The target is a GIY-YIG nuclease family protein from Hyphomicrobiales.

Target sequence: MDWSEFTAVADMKVTGDGNGIHVSITDVVSAQLTETVYVWLDGSGNALRIGTSKPKVSKRLLQYNRYINKALAGLGGGTPLWEANAWLDLVREQTLTAVVHQPPEIATVAGMVRPHLDIERLLIQQLNPRLNRSRR

Starting minibinder sequence: SEREEEASQAFLRVKILGHQALGEVADSTDDPRLRREAQELRRAVSRARSPEELEAVARASLARRGRAGLDDGLRRRLREWLEAVQELRRRSQ

A model of the two together, with the target as the first chain:
């Protein structure tokens, strides 16, 4: 795994009242990248969650604000409450960092593709991040 | 290889350390010049692809102008980051 190909793009912090999470973009240029794989990391660089974004990665990363805080407020959505609490516990201890990689296009029999989905799958298999396991 | 993976992981850890240290500098200062400089250096850390690039940014963060107006705790944190980068470089071949 070559982490030098990843750029830091966002932070996740606990909110001022301590009861929510807040994602903010830290690199506006990299936040514009499309067809990307991203990784949420703890302060020691351990992978917590791996995902992809077809549109600008900032759009996907900022959705964490809504989905996690909605679940913490008991309003449901795609994020189960136990997972939202895991995120909250993590940000209460430390700032989390998102890093992003846009793979190059590759030629296939069906034309040019950017293999961000395949990279996500391979990274999840290699790293088994604890917050990806929860989504089985 | 396991050795290459360990080196890549160590690079990532040191990169995150610098990114967060410079973020704290930017967030904790009232001086707009220092804040802007810290943010520029943090962006350089974000994009760094080698221990050598990280060291260049870490040294710049402790340079004469970059040190002006920093409290002792933040200056110590940046020095510790530079030491971590230098250790990373010593392990690299």
């Amino acid at each position: 795994m070559d982490w030098s190909e990843f750029t830091a793009v966002a932070d996740m912090k606990v909110t001022g009242d301590g009861n929510g999470i807040h994602v903010s973009i830290t690199d506006v240029v990299s936040a514009q990248l499309t067809e990307t794989v991203y990784v949420w990391l703890d302060g020691s660089g351990n992978a917590l969650r791996i995902g992809t974004s077809k549109p600008k990665v900032s759009k996907r990363l900022l959705q964490y604000n809504r989905y996690i805080n909605k679940a913490l407020a008991g309003l449901g959505g795609g994020t189960p409450l136990w997972e939202a609490n895991a995120w909250l516990d993590l940000v209460r201890e430390q700032t989390l960092t998102a890093v992003v990689h846009q793979p190059p296009e590759i030629a296939t029999v069906a034309g040019m593709v950017r293999p961000h989905l395949d990279i996500e799958r391979l990274l999840i298999q290699q790293l088994n991040p604890r917050l990806n396991r929860s989504r089985r | 290889s396991e050795r290459e993976e360990e080196a890549s992981q160590a690079f990532l850890r040191v990169k995150i350390l610098g990114h967060q240290a410079l973020g704290e500098v930017a967030d904790s200062t009232d001086d707009p010049r220092l804040r802007r400089e810290a943010q520029e250096l943090r962006r350089a850390v974000s994009r760094a692809r080698s221990p050598e690039e990280l060291e260049a940014v870490a040294r710049a963060s402790l340079a004469r102008r970059g040190r002006a107006g920093l409290d002792d705790g933040l200056r110590r944190r940046l020095r510790e980051w530079l030491e971590a980068v230098q250790e990373l470089r010593r392990r690299s071949q």

All structures and binding effects described here were predicted by computer, and none was measured in a laboratory.

The first mutant changed binder arginine 42 to tyrosine and was predicted to bind much more weakly than the starting design, which remained the incumbent. Arg42, in helix 2, had formed a salt bridge with target Asp11 and rested against Thr26. Tyrosine cannot supply that positive charge, which may be why the mutant could not be docked reliably.

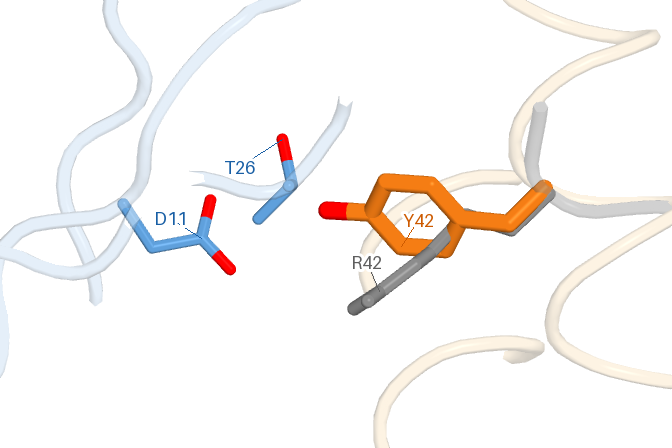
Arginine 42 (gray) to tyrosine (orange), overlaid on the earlier pose, with target Asp11 and Thr26 in blue. In every panel, a dashed line is a polar contact in that particular model; the text goes by what most predictions agree on, which may be fewer bonds.

Changing binder arginine 49 to tyrosine was predicted to be strongly deleterious. This loop arginine had paired with target Glu5, and without it the binder's placement became uncertain, suggesting that an aromatic ring could not replace the salt bridge.

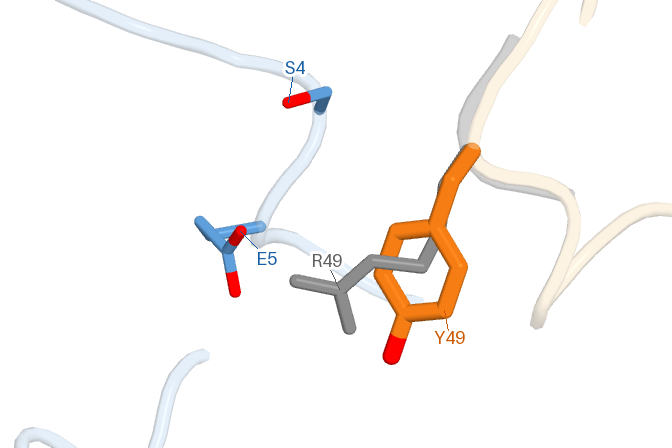
Arginine 49 to tyrosine, beside target Ser4 and Glu5.

Mutating glutamate 24 to aspartate, in helix 1, gave a better predicted binder and a new incumbent. Glu24 had made no lasting contact, whereas Asp24 just grazed target Lys13. The shorter acid may have held its charge more favorably near the lysine, though so faint a contact is thin evidence.

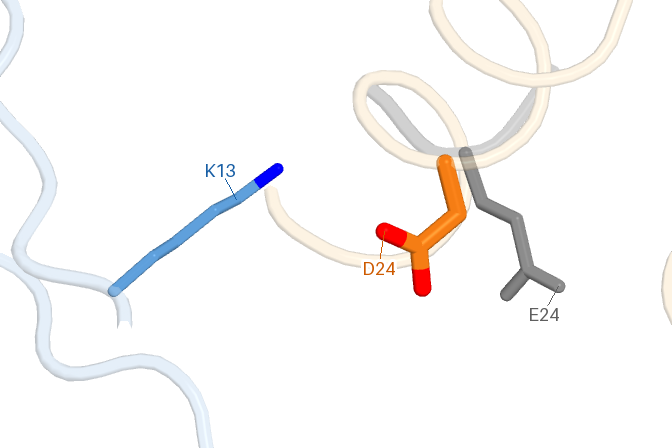
Glutamate 24 to aspartate, with target Lys13.

For glutamine 20 to arginine, in the binder's first helix, the predicted effect was strongly negative. Gln20 had hydrogen-bonded to target Thr97 and the backbone of Thr95. The longer, charged arginine probably could not reproduce that geometry, and no dependable complex emerged.

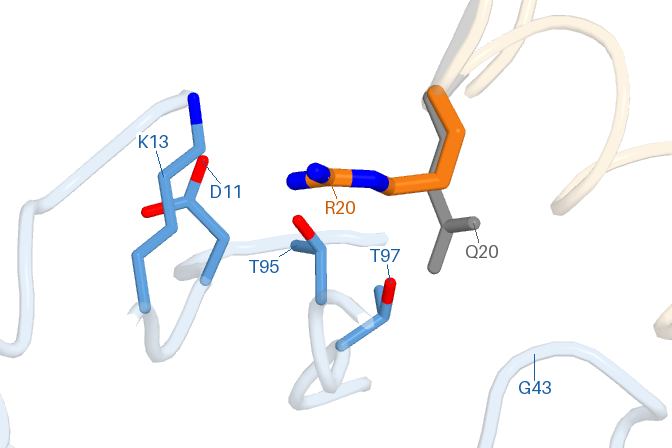
Glutamine 20 to arginine, overlaid on the earlier pose, with target Asp11, Lys13, Gly43, Thr95 and Thr97.

The mutant taking binder glutamine 20 to serine was a far poorer predicted binder, with no well-defined binding mode. Serine can form hydrogen bonds, but it was probably too short to reach the two target threonines. Polarity alone did not seem to suffice.

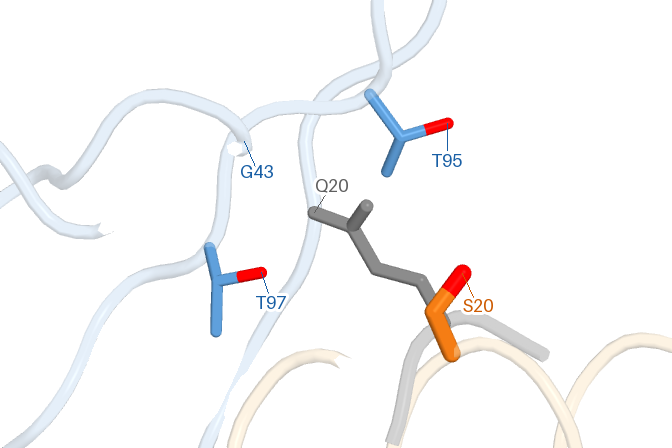
Glutamine 20 to serine, near target Gly43, Thr95 and Thr97.

In helix 2, changing binder arginine 47 to serine was predicted to be very harmful. The mutation removed a salt bridge to target Asp27 and left the docking in doubt, presumably because serine has neither the reach nor the charge to engage that carboxylate.

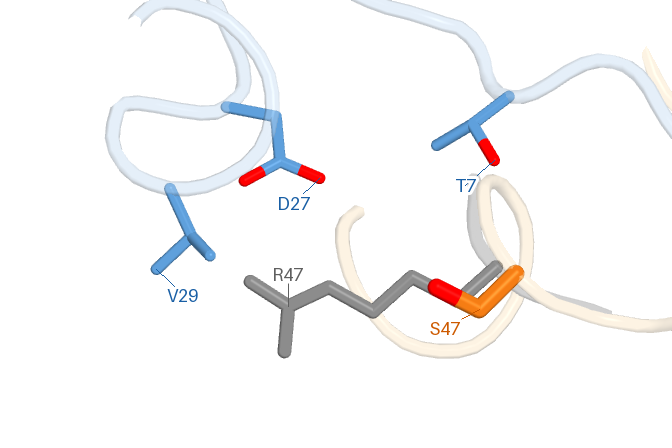
Arginine 47 to serine, with target Thr7, Asp27 and Val29.

A mutant converting glutamate 53 to glutamine was predicted to bind more tightly, and Gln53 joined Asp24 in the incumbent. Neither side chain at this helix 3 position touched the target consistently, so contacts did not explain the gain. Removing a negative charge might have eased the approach to an acidic surface.

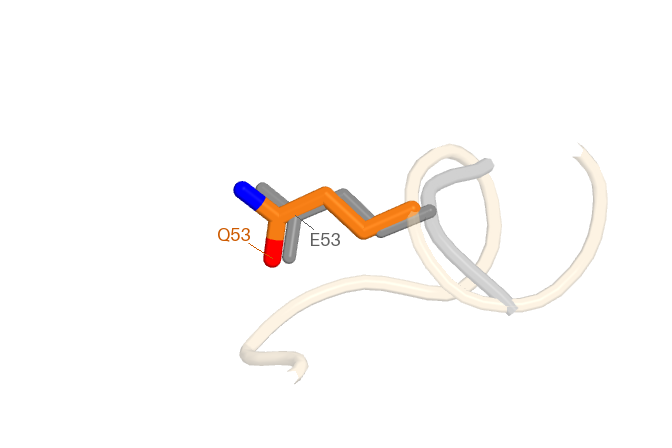
Glutamate 53 to glutamine, with no target residue near enough to draw.

Mutation of binder serine 46 to threonine was predicted to be highly deleterious. Ser46, in helix 2, had lain against target Ala8, close enough for their backbones to hydrogen-bond. Threonine's extra methyl group may have crowded this junction, since the mutant found no convincing fit.

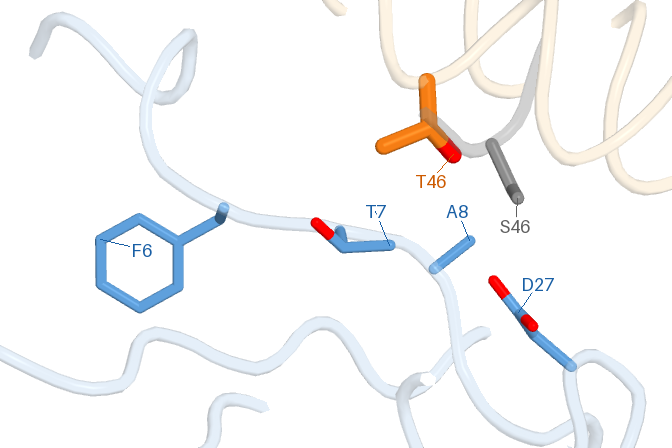
Serine 46 to threonine, with target Phe6, Thr7, Ala8 and Asp27.

With lysine 15 changed to serine, the binder was predicted to bind much more weakly. Lys15 had reached from helix 1 to hydrogen-bond with the backbone of target Phe6. Serine likely could not span that gap, and the modelled complex became unreliable.

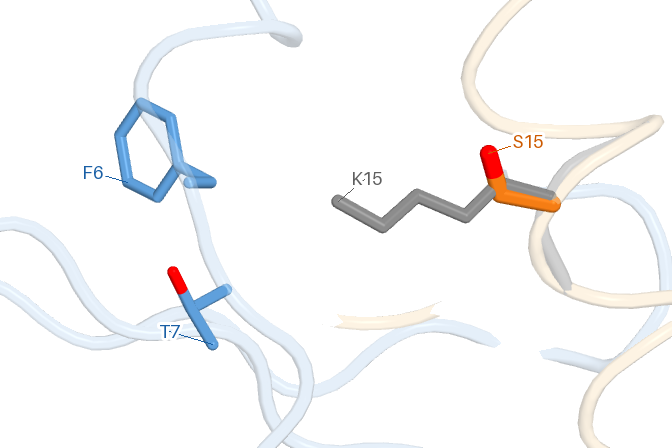
Lysine 15 to serine, overlaid on the earlier pose, with target Phe6 and Thr7.

Changing arginine 42 to lysine produced a far poorer predicted binder. The charge survived, yet the binder could no longer be placed with certainty. The contacts with target Asp11 and Thr26 therefore seemed to depend on arginine's length or its flat guanidinium group, which can donate two hydrogen bonds to a carboxylate.

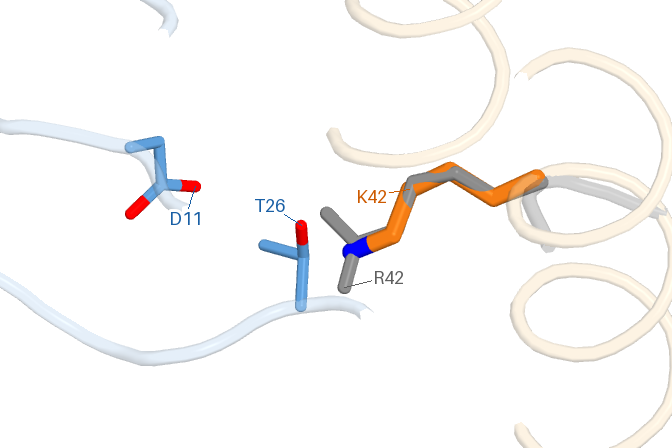
Arginine 42 to lysine, overlaid on the earlier pose, with target Asp11 and Thr26.

The predicted effect of mutating binder histidine 19 to phenylalanine, in helix 1, was negative. The new ring kept histidine's contacts with target Ala8 and Thr26 and added Thr97. Binder Gln20 also gained packing against target Thr95, and binder Ser46 a hydrogen bond to the Ala8 backbone. These additions did not explain the decline, though a polar ring may be better suited to lying beside threonines.

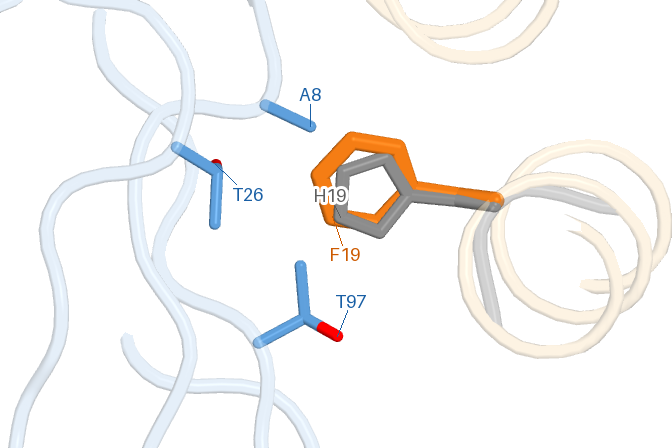
Histidine 19 to phenylalanine, with target Ala8, Thr26 and Thr97.

Taking binder glutamine 20 to tyrosine was predicted to be very harmful, and it yielded no trustworthy complex. As with arginine and serine, the likely cause was the loss of an amide of suitable length for bonding to target Thr95 and Thr97.

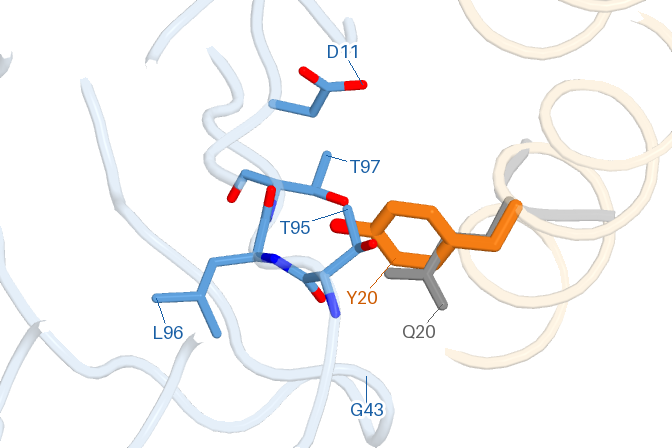
Glutamine 20 to tyrosine, overlaid on the earlier pose, with target residues including Thr95, Leu96 and Thr97.

The mutant changing binder arginine 42 to leucine was predicted to bind far more weakly, and its position on the target was unresolved. Leucine offers a packing surface but no partner for target Asp11. Together with tyrosine and lysine, it pointed to a specific need for arginine.

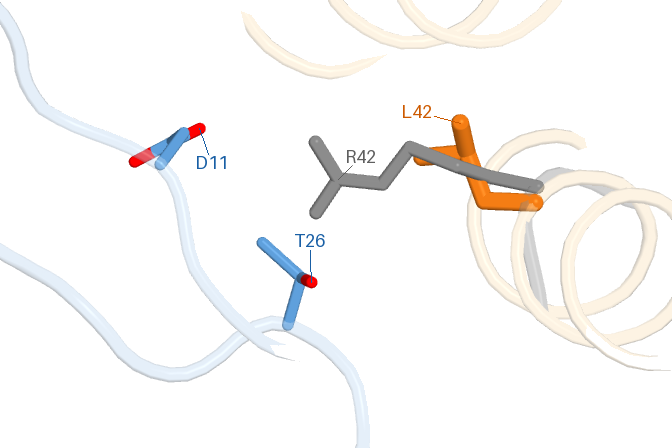
Arginine 42 to leucine, overlaid on the earlier pose, with target Asp11 and Thr26.

Mutating serine 46 to glycine gave a much better predicted binder. Gly46 gave up the packing against target Ala8 but kept the backbone hydrogen bond, while binder Arg43 gained contact with target Asp27. Glycine usually destabilizes helices, but here it may have let the chains settle closer, which would also fit the penalty for bulkier threonine. The incumbent now carried Asp24, Gly46 and Gln53.

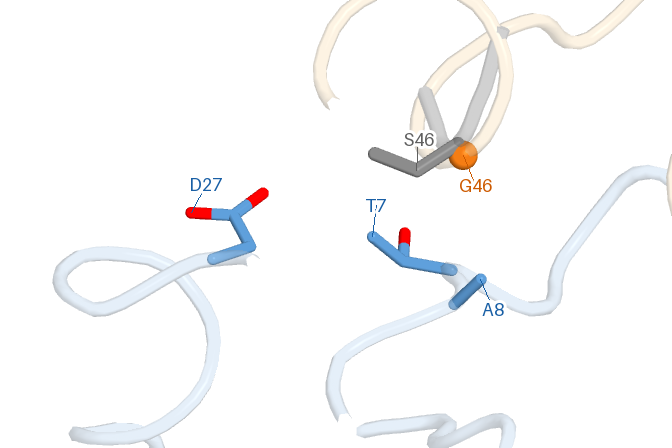
Serine 46 to glycine, with target Thr7, Ala8 and Asp27.

For binder arginine 49 to glutamine, the predicted effect was strongly negative, and no clear docking arrangement remained. Glutamine is polar and flexible but, like tyrosine, uncharged, so both results suggested that the salt bridge to target Glu5 mattered.

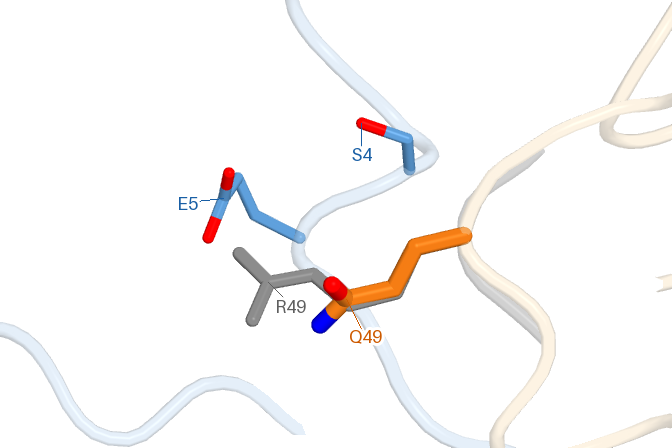
Arginine 49 to glutamine, beside target Ser4 and Glu5.

Changing binder leucine 70 to isoleucine was predicted to be neutral and was not carried forward. Neither isomer made a persistent target contact from this loop, consistent with the lack of effect.

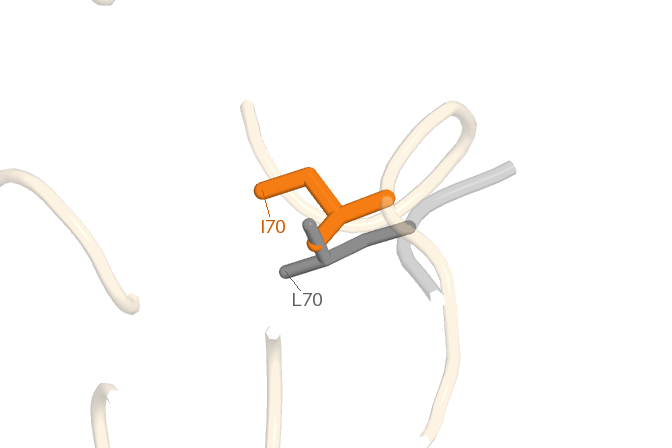
Leucine 70 to isoleucine, with no target residue near enough to draw.

Shortening binder isoleucine 16 to valine was predicted to be harmless, but the incumbent stayed. From helix 1, Ile16 had touched target Leu41, Gly43 and Thr97, whereas valine reached only Gly43. Binder Leu12 also lost contact with target Gly45. In possible compensation, binder His19 gained a hydrogen bond to target Thr26, and binder Gln20 settled against target Thr95.

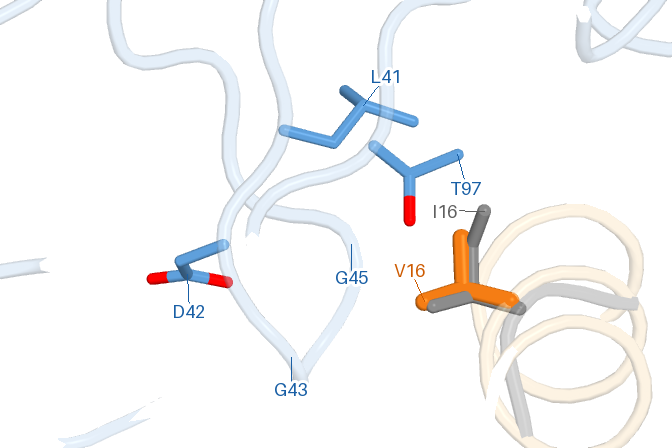
Isoleucine 16 to valine, with target Leu41, Asp42, Gly43, Gly45 and Thr97.

The mutant changing binder glutamate 5 to glutamine was predicted to bind about as tightly as the incumbent and was not kept. Both side chains merely brushed target Met1 from helix 1, so the charge seemed unimportant there. A new hydrogen bond between binder His19 and target Thr26 brought no evident benefit.

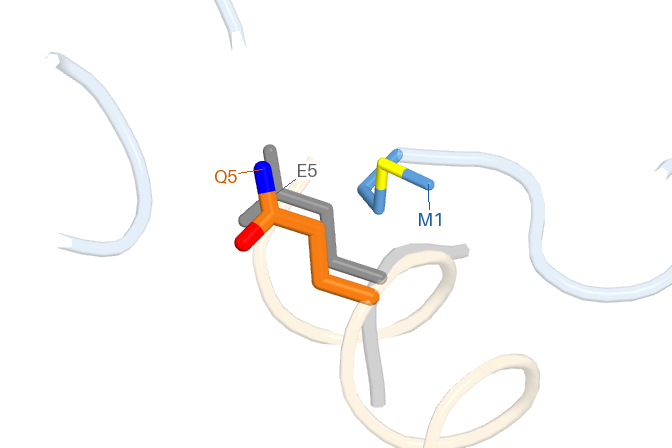
Glutamate 5 to glutamine, beside target Met1.

The best design overall combined glutamate 24 to aspartate, serine 46 to glycine and glutamate 53 to glutamine. It was a far better predicted binder than the starting design, and its interface was modelled with confidence.

Final sequence: SEREEEASQAFLRVKILGHQALGDVADSTDDPRLRREAQELRRAVGRARSPEQLEAVARASLARRGRAGLDDGLRRRLREWLEAVQELRRRSQ

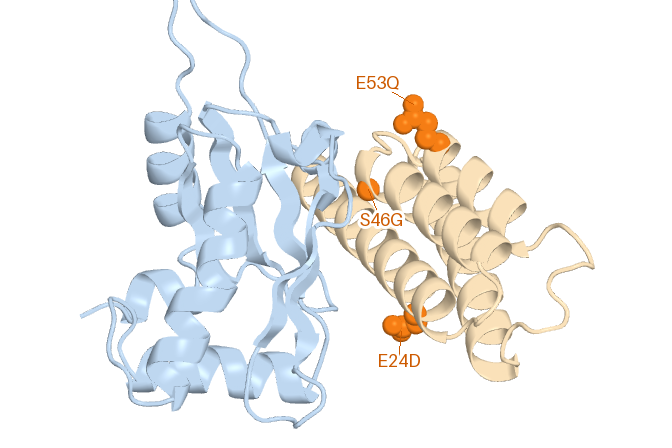
The final complex, with the target in pale blue, the binder in pale orange and the side chains that differ from the start as orange spheres.

Against this target, the predictions favored binder arginines at 42, 47 and 49, facing target Asp11, Asp27 and Glu5 respectively. They also favored binder Lys15 and Gln20 for hydrogen bonds to the target backbone, histidine over phenylalanine at 19, and glycine at 46, where the two backbones met. Binder Leu12 and Ile16 supplied hydrophobic packing around target Leu41, with valine tolerated at 16. Binder Asp24 and Gln53 were predicted to be helpful despite little or no contact.

The predictions argued against removing the charge from those three arginines, substituting even lysine at 42, shortening Lys15, exchanging Gln20 for a smaller or larger side chain, or adding bulk at 46. Overall, they favored side chains matched to their partners in charge, reach and size over simply adding contacts.